# Designing a nanobody against an anti-sigma factor antagonist

The target is an anti-sigma factor antagonist from Kibdelosporangium phytohabitans, possibly just one domain of it. The site is a largely helical surface with adjoining loops, mixing acidic, polar and hydrophobic side chains.

Target sequence: MKQLLRIAAGQVRAAWVLSVAGEIDLSTVDQLDKAVVAAVNEAAGGLVVLDLTEVTFLSSNGMASLLQGNELAATAGIDVRVVVAASGAVRRALEITGLMEFLAIYPTLSDALTL

Starting nanobody, a 126-residue VHH: QVQLQESGGGLVMTGGSLRLSCAVSGRTFSLITFAWFRQAPGKEREFVSGMVLPRDLTYSADSVKDRFTISRDKTKNTVYLQMNSLKPEDTAVYYCAARDASRGRSTSVRDRNYYWGQGTQVTVSS

Folding the sequences together gives this model.
Amino acid sequence: MKQLLRIAAGQVRAAWVLSVAGEIDLSTVDQLDKAVVAAVNEAAGGLVVLDLTEVTFLSSNGMASLLQGNELAATAGIDVRVVVAASGAVRRALEITGLMEFLAIYPTLSDALTL
Amino acid sequence: QVQLQESGGGLVMTGGSLRLSCAVSGRTFSLITFAWFRQAPGKEREFVSGMVLPRDLTYSADSVKDRFTISRDKTKNTVYLQMNSLKPEDTAVYYCAARDASRGRSTSVRDRNYYWGQGTQVTVSS
């Protein structure tokens, strides 16, 4: 059975990176929430990067999850950077909803890893 | 305005349990975070456990992760901290805190937009 959402995690330089692929919606958002909680617990260097460049769909539930994860990390003293390609469905969804200003958005993983 | 009042502190033996309560009143509809902090004599206030609304995502500091649990009762507007397997190093004044919605990046645990309770003393004896 094909997974709708795949998440890989690992340390890259000073950041704990979550690489997310697939669809973020009501049926998968709990998986994302759990991964973000785990990333906040693992981020020894104080930085989590959410790489969404392989995400193909982002629902309103998914956008709420990103905001909650950002707040969770901030409360724990962890910075969050989000990688969203310069174009595409995910970026458009964040632009239309006005959420670009509430998240630290970077166009590439390389940009998000630059201190 | 939001007001927070802690209760349930006291003296307890090592290995014992205690449940702290935090009554939340005032304009609570915009709150997005509840948290417990503690401050031992001569030390800086430190984070203990937090909860992010509305889906109540929770996490706790490593030192208490398997022993302390944050929860709430929406009908009573009360936040709890269940403390199990208490140790002498848990001795501190415990503070309940809450945060309003923020429109922008959150970058620090020292965000000064928290509302704070007055604290309740927990003392764990040998």
């Amino acid at each position: 059975m094909k997974q709708l959402l795949r998440i890989a995690a690992g340390q890259v330089r000073a950041a704990w990176v979550l690489s997310v692929a697939g669809e973020i919606d009501l049926s998968t958002v709990d998986q994302l929430d759990k991964a973000v909680v785990a990333a906040v617990n693992e981020a020894a260097g104080g930085l989590v990067v959410l790489d969404l460049t392989e995400v193909t769909f982002l629902s309103s539930n998914g956008m709420a999850s990103l905001l909650q994860g950002n707040e969770l990390a901030a409360t724990a003293g962890i910075d969050v950077r989000v990688v969203v390609a310069a174009s595409g469905a995910v970026r458009r969804a964040l632009e239309i909803t006005g959420l670009m200003e509430f998240l630290a958005i970077y166009p590439t993983l390389s940009d998000a890893l630059t201190l | 305005q939001v007001q927070l009042q802690e209760s349930g502190g006291g003296l307890v033996m090592t290995g014992g349990s205690l449940r702290l309560s935090c009554a939340v009143s005032g304009r609570t509809f915009s709150l997005i975070t509840f948290a417990w902090f503690r401050q031992a004599p001569g030390k800086e206030r430190e984070f203990v456990s937090g909860m992010v609304l509305p889906r109540d995502l929770t996490y706790s500091a490593d030192s208490v992760k398997d022993r302390f649990t944050i929860s709430r009762d929406k009908t009573k507007n009360t936040v709890y901290l269940q403390m199990n397997s208490l140790k002498p190093e848990d001795t501190a004044v415990y503070y309940c805190a809450a945060r309003d919605a923020s429109r922008g990046r959150s970058t620090s645990v020292r965000d000064r937009n928290y509302y704070w309770g007055q604290g309740t003393q927990v003392t764990v004896s040998s």

Every structure and outcome here is computed, with no binding experiment behind it. Residues are numbered sequentially along each chain, not by an antibody scheme. All changes are in the nanobody, and each mutant is built on and compared with the incumbent, the best design so far. The first incumbent is the starting sequence, which has no reliably modelled binding position.

## 1. L53->P and Y59->L

Would L53->P with Y59->L, both in CDR2, be expected to raise or lower binding? Raise it greatly, most likely, and this mutant becomes the incumbent.

The nanobody now settles into a defined position. Its L59 rests against the target's V40 and L72, a natural hydrophobic match for leucine, while its P53 only grazes target Q68. This mutant alone cannot divide the credit between the changes.

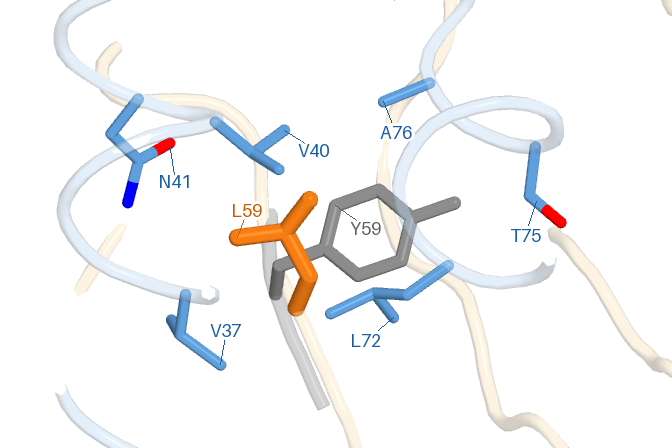
Y59->L near target V40 and L72, with the old side chain gray, the new one orange and target residues blue. These views use one predicted model apiece and draw its polar contacts as dashes; the text counts only contacts that most of the models share.

## 2. T33->Y and R103->V

Does combining T33->Y in CDR1 with R103->V in CDR3 gain or lose affinity? It loses a great deal of predicted affinity, so the incumbent stays.

Binder T33 hydrogen-bonds to and packs against target E71, whereas binder R103 merely brushes target F102. The mutant has no dependable pose. Tyrosine may be too large for threonine's place, but either change could be responsible.

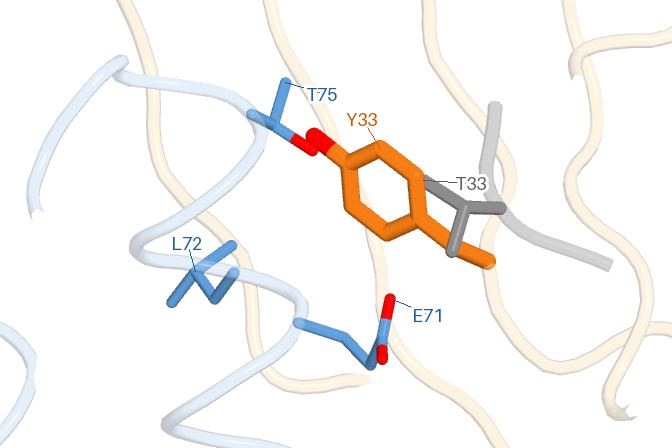
T33->Y beside target E71, L72 and T75.

## 3. R55->Y

Would R55->Y in CDR2 tighten or loosen the grip? Neither, by prediction, and the incumbent keeps R55.

The arginine forms a salt bridge with target D33 and packs on target Q68, with which it also shares a backbone hydrogen bond. Tyrosine gives up the salt bridge, keeps both Q68 interactions and adds packing on target A64. The added packing may offset the lost charge pair.

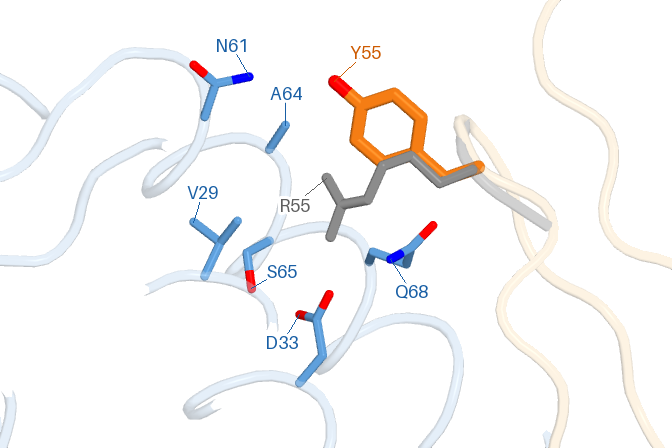
R55->Y near target D33, A64 and Q68.

## 4. P53->L

What's the verdict on P53->L, which restores the original CDR2 residue? Favourable: modelled binding improves, making this the incumbent.

Where proline only grazes target Q68, leucine makes a backbone hydrogen bond to it. Proline lacks an amide hydrogen and constrains the loop, which may explain the difference. Binder P54 loses its packing on Q68 and R55 its backbone bond there, but binder I32 gains packing on target E71, R112 a salt bridge to E71, and V109 packing on target A74.

Only Y59->L now separates the incumbent from the start, so that change suffices for a large predicted gain.

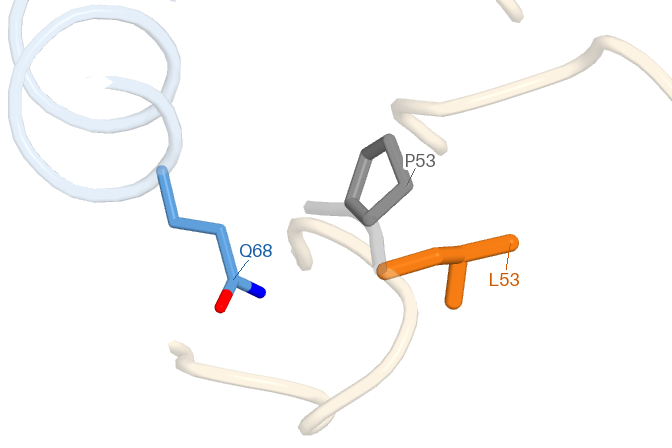
P53->L beside target Q68.

## 5. V109->I

Does V109->I in CDR3 strengthen, weaken or preserve binding? It roughly preserves it, by the computed estimate, and is not kept.

Valine lies against target A74 and G77. Isoleucine leaves A74 and lies along target G77, I78 and D79. The longer side chain seems to relocate the packing without improving it.

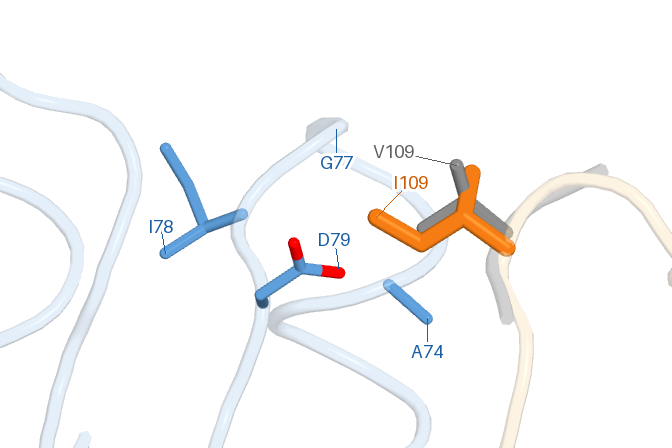
V109->I near target A74, G77, I78 and D79.

## 6. L57->V and R103->I

Should L57->V in CDR2 with R103->I in CDR3 raise or lower binding? Lower it sharply, the prediction says, leaving the incumbent in place.

Binder L57 packs on target D33, while the shorter valine meets target Q68 instead. Binder L53 loses its backbone bond to Q68, although Y114 gains a hydrogen bond to target T75. Neither residue at binder position 103 holds a steady contact. A disturbed CDR2 is a plausible cause, but the two changes are not separated.

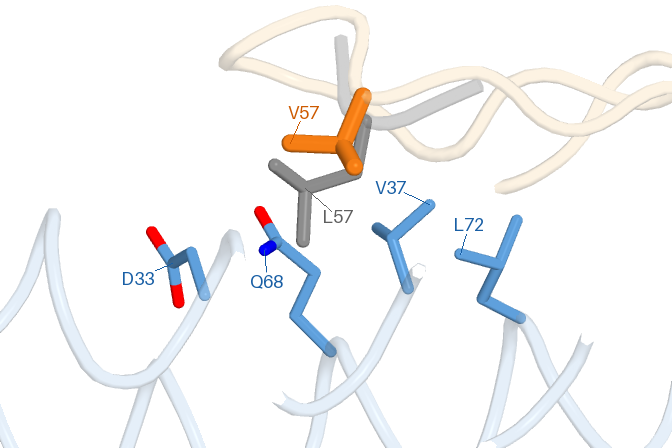
L57->V near target D33, V37, Q68 and L72.

## 7. T33->S

Does T33->S in CDR1 gain or lose affinity? It loses predicted affinity, and T33 stays.

Both side chains hydrogen-bond to target E71. Threonine also packs on target T75, whereas serine packs on E71 instead. The hydroxyl is apparently only part of the job, with threonine's methyl group probably filling space near T75.

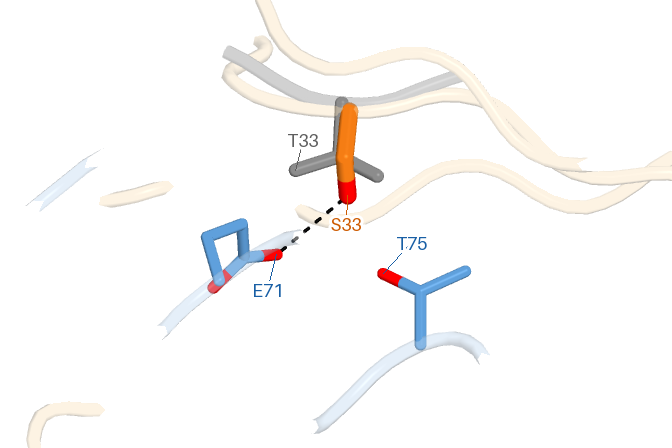
T33->S beside target E71 and T75.

## 8. I32->R and L57->I

Would I32->R in CDR1 with L57->I in CDR2 tighten or loosen the grip? Loosen it severely in the model, so neither is carried forward.

In the incumbent, I32 packs on target E71 and L57 on target D33. The mutant cannot be placed with confidence. Arginine might seem a good partner for glutamate, but this pairing reveals neither its separate effect nor that of isoleucine's earlier branch point.

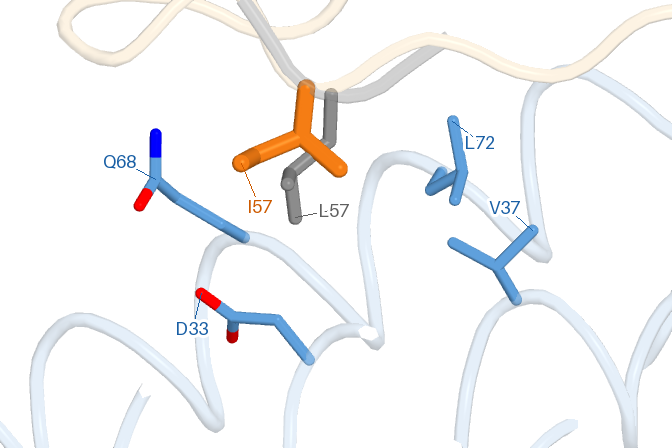
L57->I near target D33, V37, Q68 and L72.

## 9. L57->Y

How does L57->Y in CDR2 fare on its own? Very unfavourably, with much weaker predicted binding, and the incumbent stands.

Leucine's packing on target D33 gives way to a complex with no reliable arrangement. This time position 57 is isolated. Together with the valine and isoleucine mutants, the result suggests a space suited to leucine's particular shape, though those two each carry a second change.

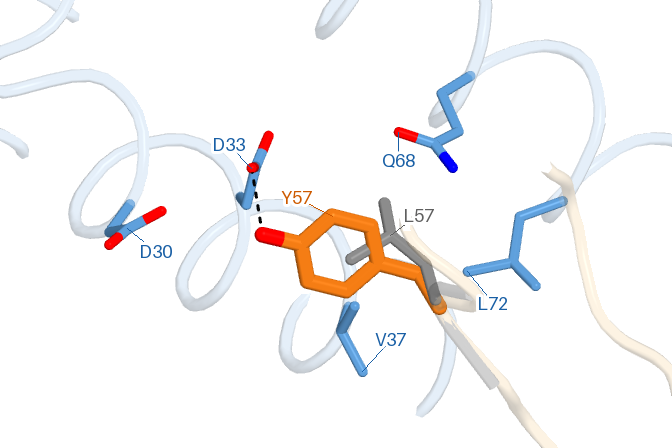
L57->Y near target D30, D33, V37, Q68 and L72.

## 10. P54->V and L59->N

Do P54->V and L59->N, both in CDR2, strengthen, weaken or preserve binding? They weaken it greatly, by this estimate, and are dropped.

Binder position 54 stays marginal: proline skims target Q68, and valine skims A64 as well. Binder N59 keeps leucine's contact with target L72 but loses V40. Backbone bonds to Q68 appear at binder R55 and L57 and vanish at L53, while binder V109 loses its packing on target A74. A polar amide probably suits the V40 and L72 patch poorly, though removing proline may also matter.

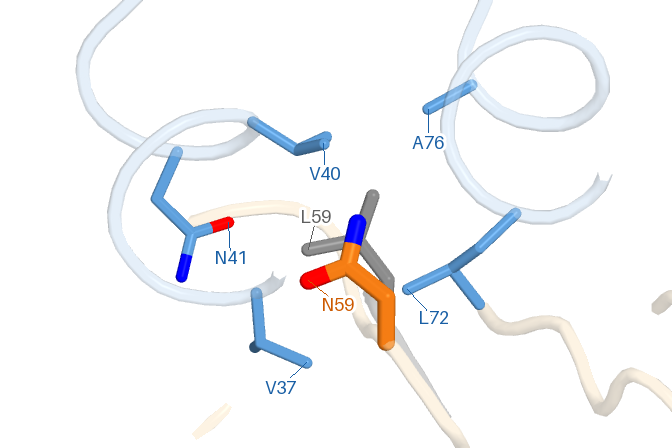
L59->N near target V37, V40 and L72.

## 11. L53->I and Y114->N

Is L53->I in CDR2 with Y114->N in CDR3 expected to raise or lower binding? Lower it considerably, most likely, so the incumbent remains.

Binder L53 has a backbone bond to target Q68, and Y114 lightly touches target T75. Neither replacement holds a steady contact. Target E71 also loses its hydrogen bond with binder T33 and its salt bridge with binder R112. These wider losses suggest a shifted interface, attributable to neither change alone.

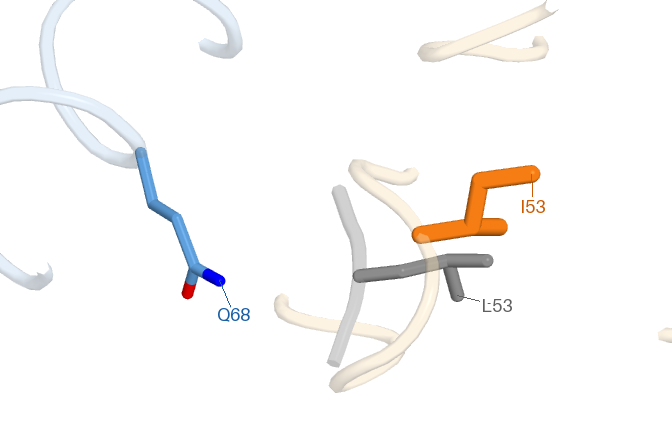
L53->I beside target Q68.

## 12. S102->G

Does S102->G in CDR3 gain or lose affinity? Neither: predicted affinity is about the same, and the incumbent keeps S102.

Neither serine nor glycine makes lasting contact with the target, so removing this side chain appears to cost the interface little.

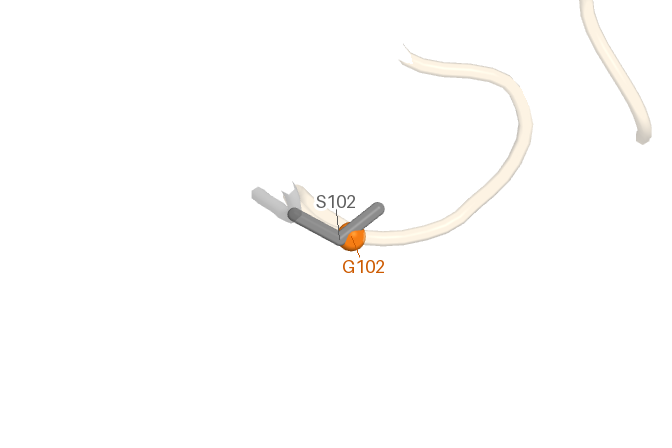
S102->G, with no target residue close enough to be drawn.

## 13. V109->A

Would V109->A in CDR3 tighten or loosen the grip? Tighten it, according to the model, and this mutant becomes the incumbent.

Alanine retains valine's packing on target A74 and G77 and adds a backbone hydrogen bond to target D79. Binder R112 also gains packing on target E71. A small side chain plausibly lets the backbone approach more closely than either valine or isoleucine allows.

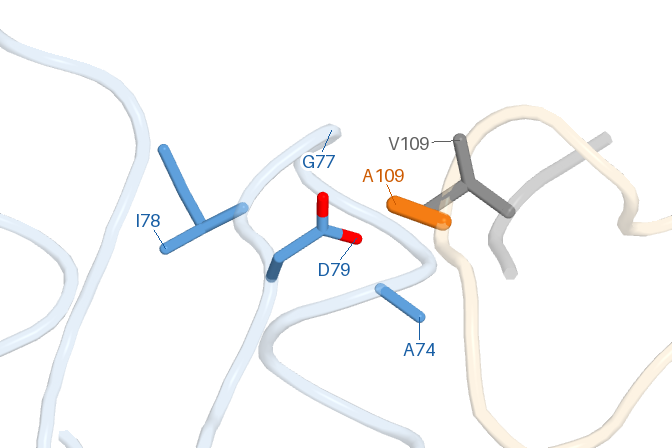
V109->A near target A74, G77, I78 and D79.

## 14. V52->F

What's the verdict on V52->F in CDR2? Strongly unfavourable, with far weaker computed binding, so V52 stays.

Valine makes a backbone bond to target Q68 and packs on Q68, E71 and L72. Phenylalanine keeps all of these and reaches target T75, to which binder Y114 gains a hydrogen bond. However, binder T33 loses its T75 packing and L53 its backbone bond to Q68. The ring seems to make room by displacing its neighbours.

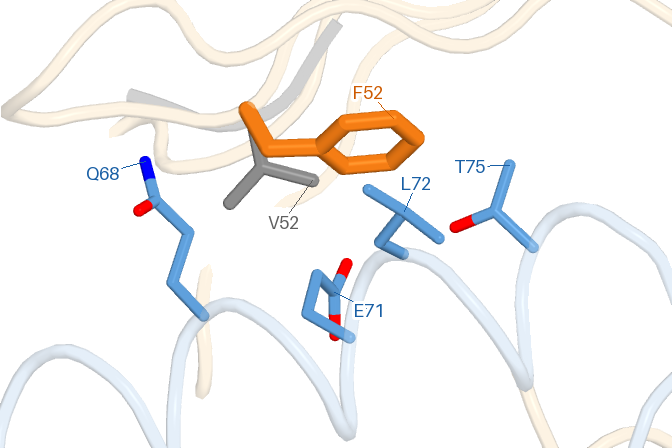
V52->F among target Q68, E71, L72 and T75.

## 15. V52->K

Does V52->K in CDR2 strengthen, weaken or preserve binding? It weakens it drastically, by prediction, and the incumbent is unchanged.

Valine's fit against target Q68, E71 and L72 is replaced by no trustworthy pose at all. Despite the nearby glutamate, lysine, like phenylalanine, is probably too large here, and burying its charge may add a further cost.

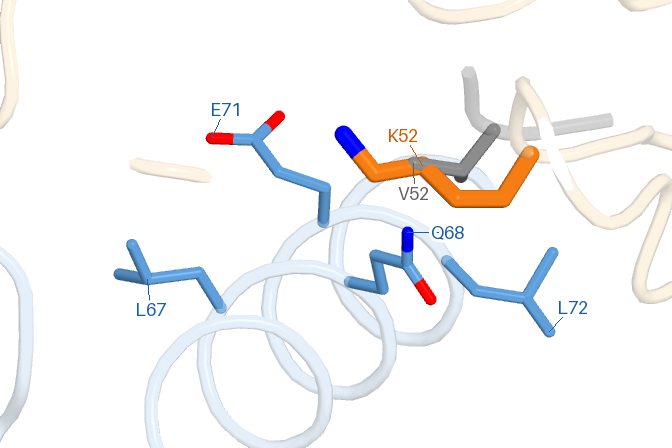
V52->K near target L67, Q68, E71 and L72.

## The final design

The best design is mutant 13, carrying Y59->L and V109->A. It is predicted to bind far better than the start, with moderate confidence in the modelled interface.

Final sequence: QVQLQESGGGLVMTGGSLRLSCAVSGRTFSLITFAWFRQAPGKEREFVSGMVLPRDLTLSADSVKDRFTISRDKTKNTVYLQMNSLKPEDTAVYYCAARDASRGRSTSARDRNYYWGQGTQVTVSS

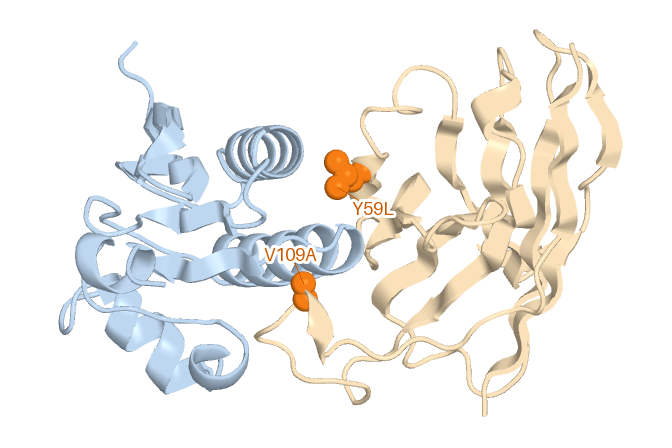
The whole final complex, with the target pale blue, the binder pale orange and side chains differing from the start as orange spheres.

## What this target wants

The predictions favor close-fitting aliphatic side chains in CDR2: V52 against target Q68, E71 and L72, L57 against D33, V37, Q68 and L72, and L59 on V40 and L72. Binder L53 contributes a backbone bond to Q68, while position 55 accepts arginine or tyrosine.

Target E71 is the polar hub, hydrogen-bonding with binder T33, forming salt bridges with R99 and R112, and packing against I32. In CDR3, a small A109 is favored, with its backbone bond to target D79. Binder S106 and T107 meet target N70 and F102 through A104, and framework F47 covers target T75 and A76, though these positions are not varied.

The predictions argue against large or charged residues at binder position 52, tyrosine at 57 or 59, proline at 53 and trimming T33 to serine. Isoleucine or valine at 57, isoleucine at 53 and asparagine at 59 are suspect, but appear only alongside other changes. Overall, the models favor side chains that fit while preserving their neighbours' bonds to Q68 and E71.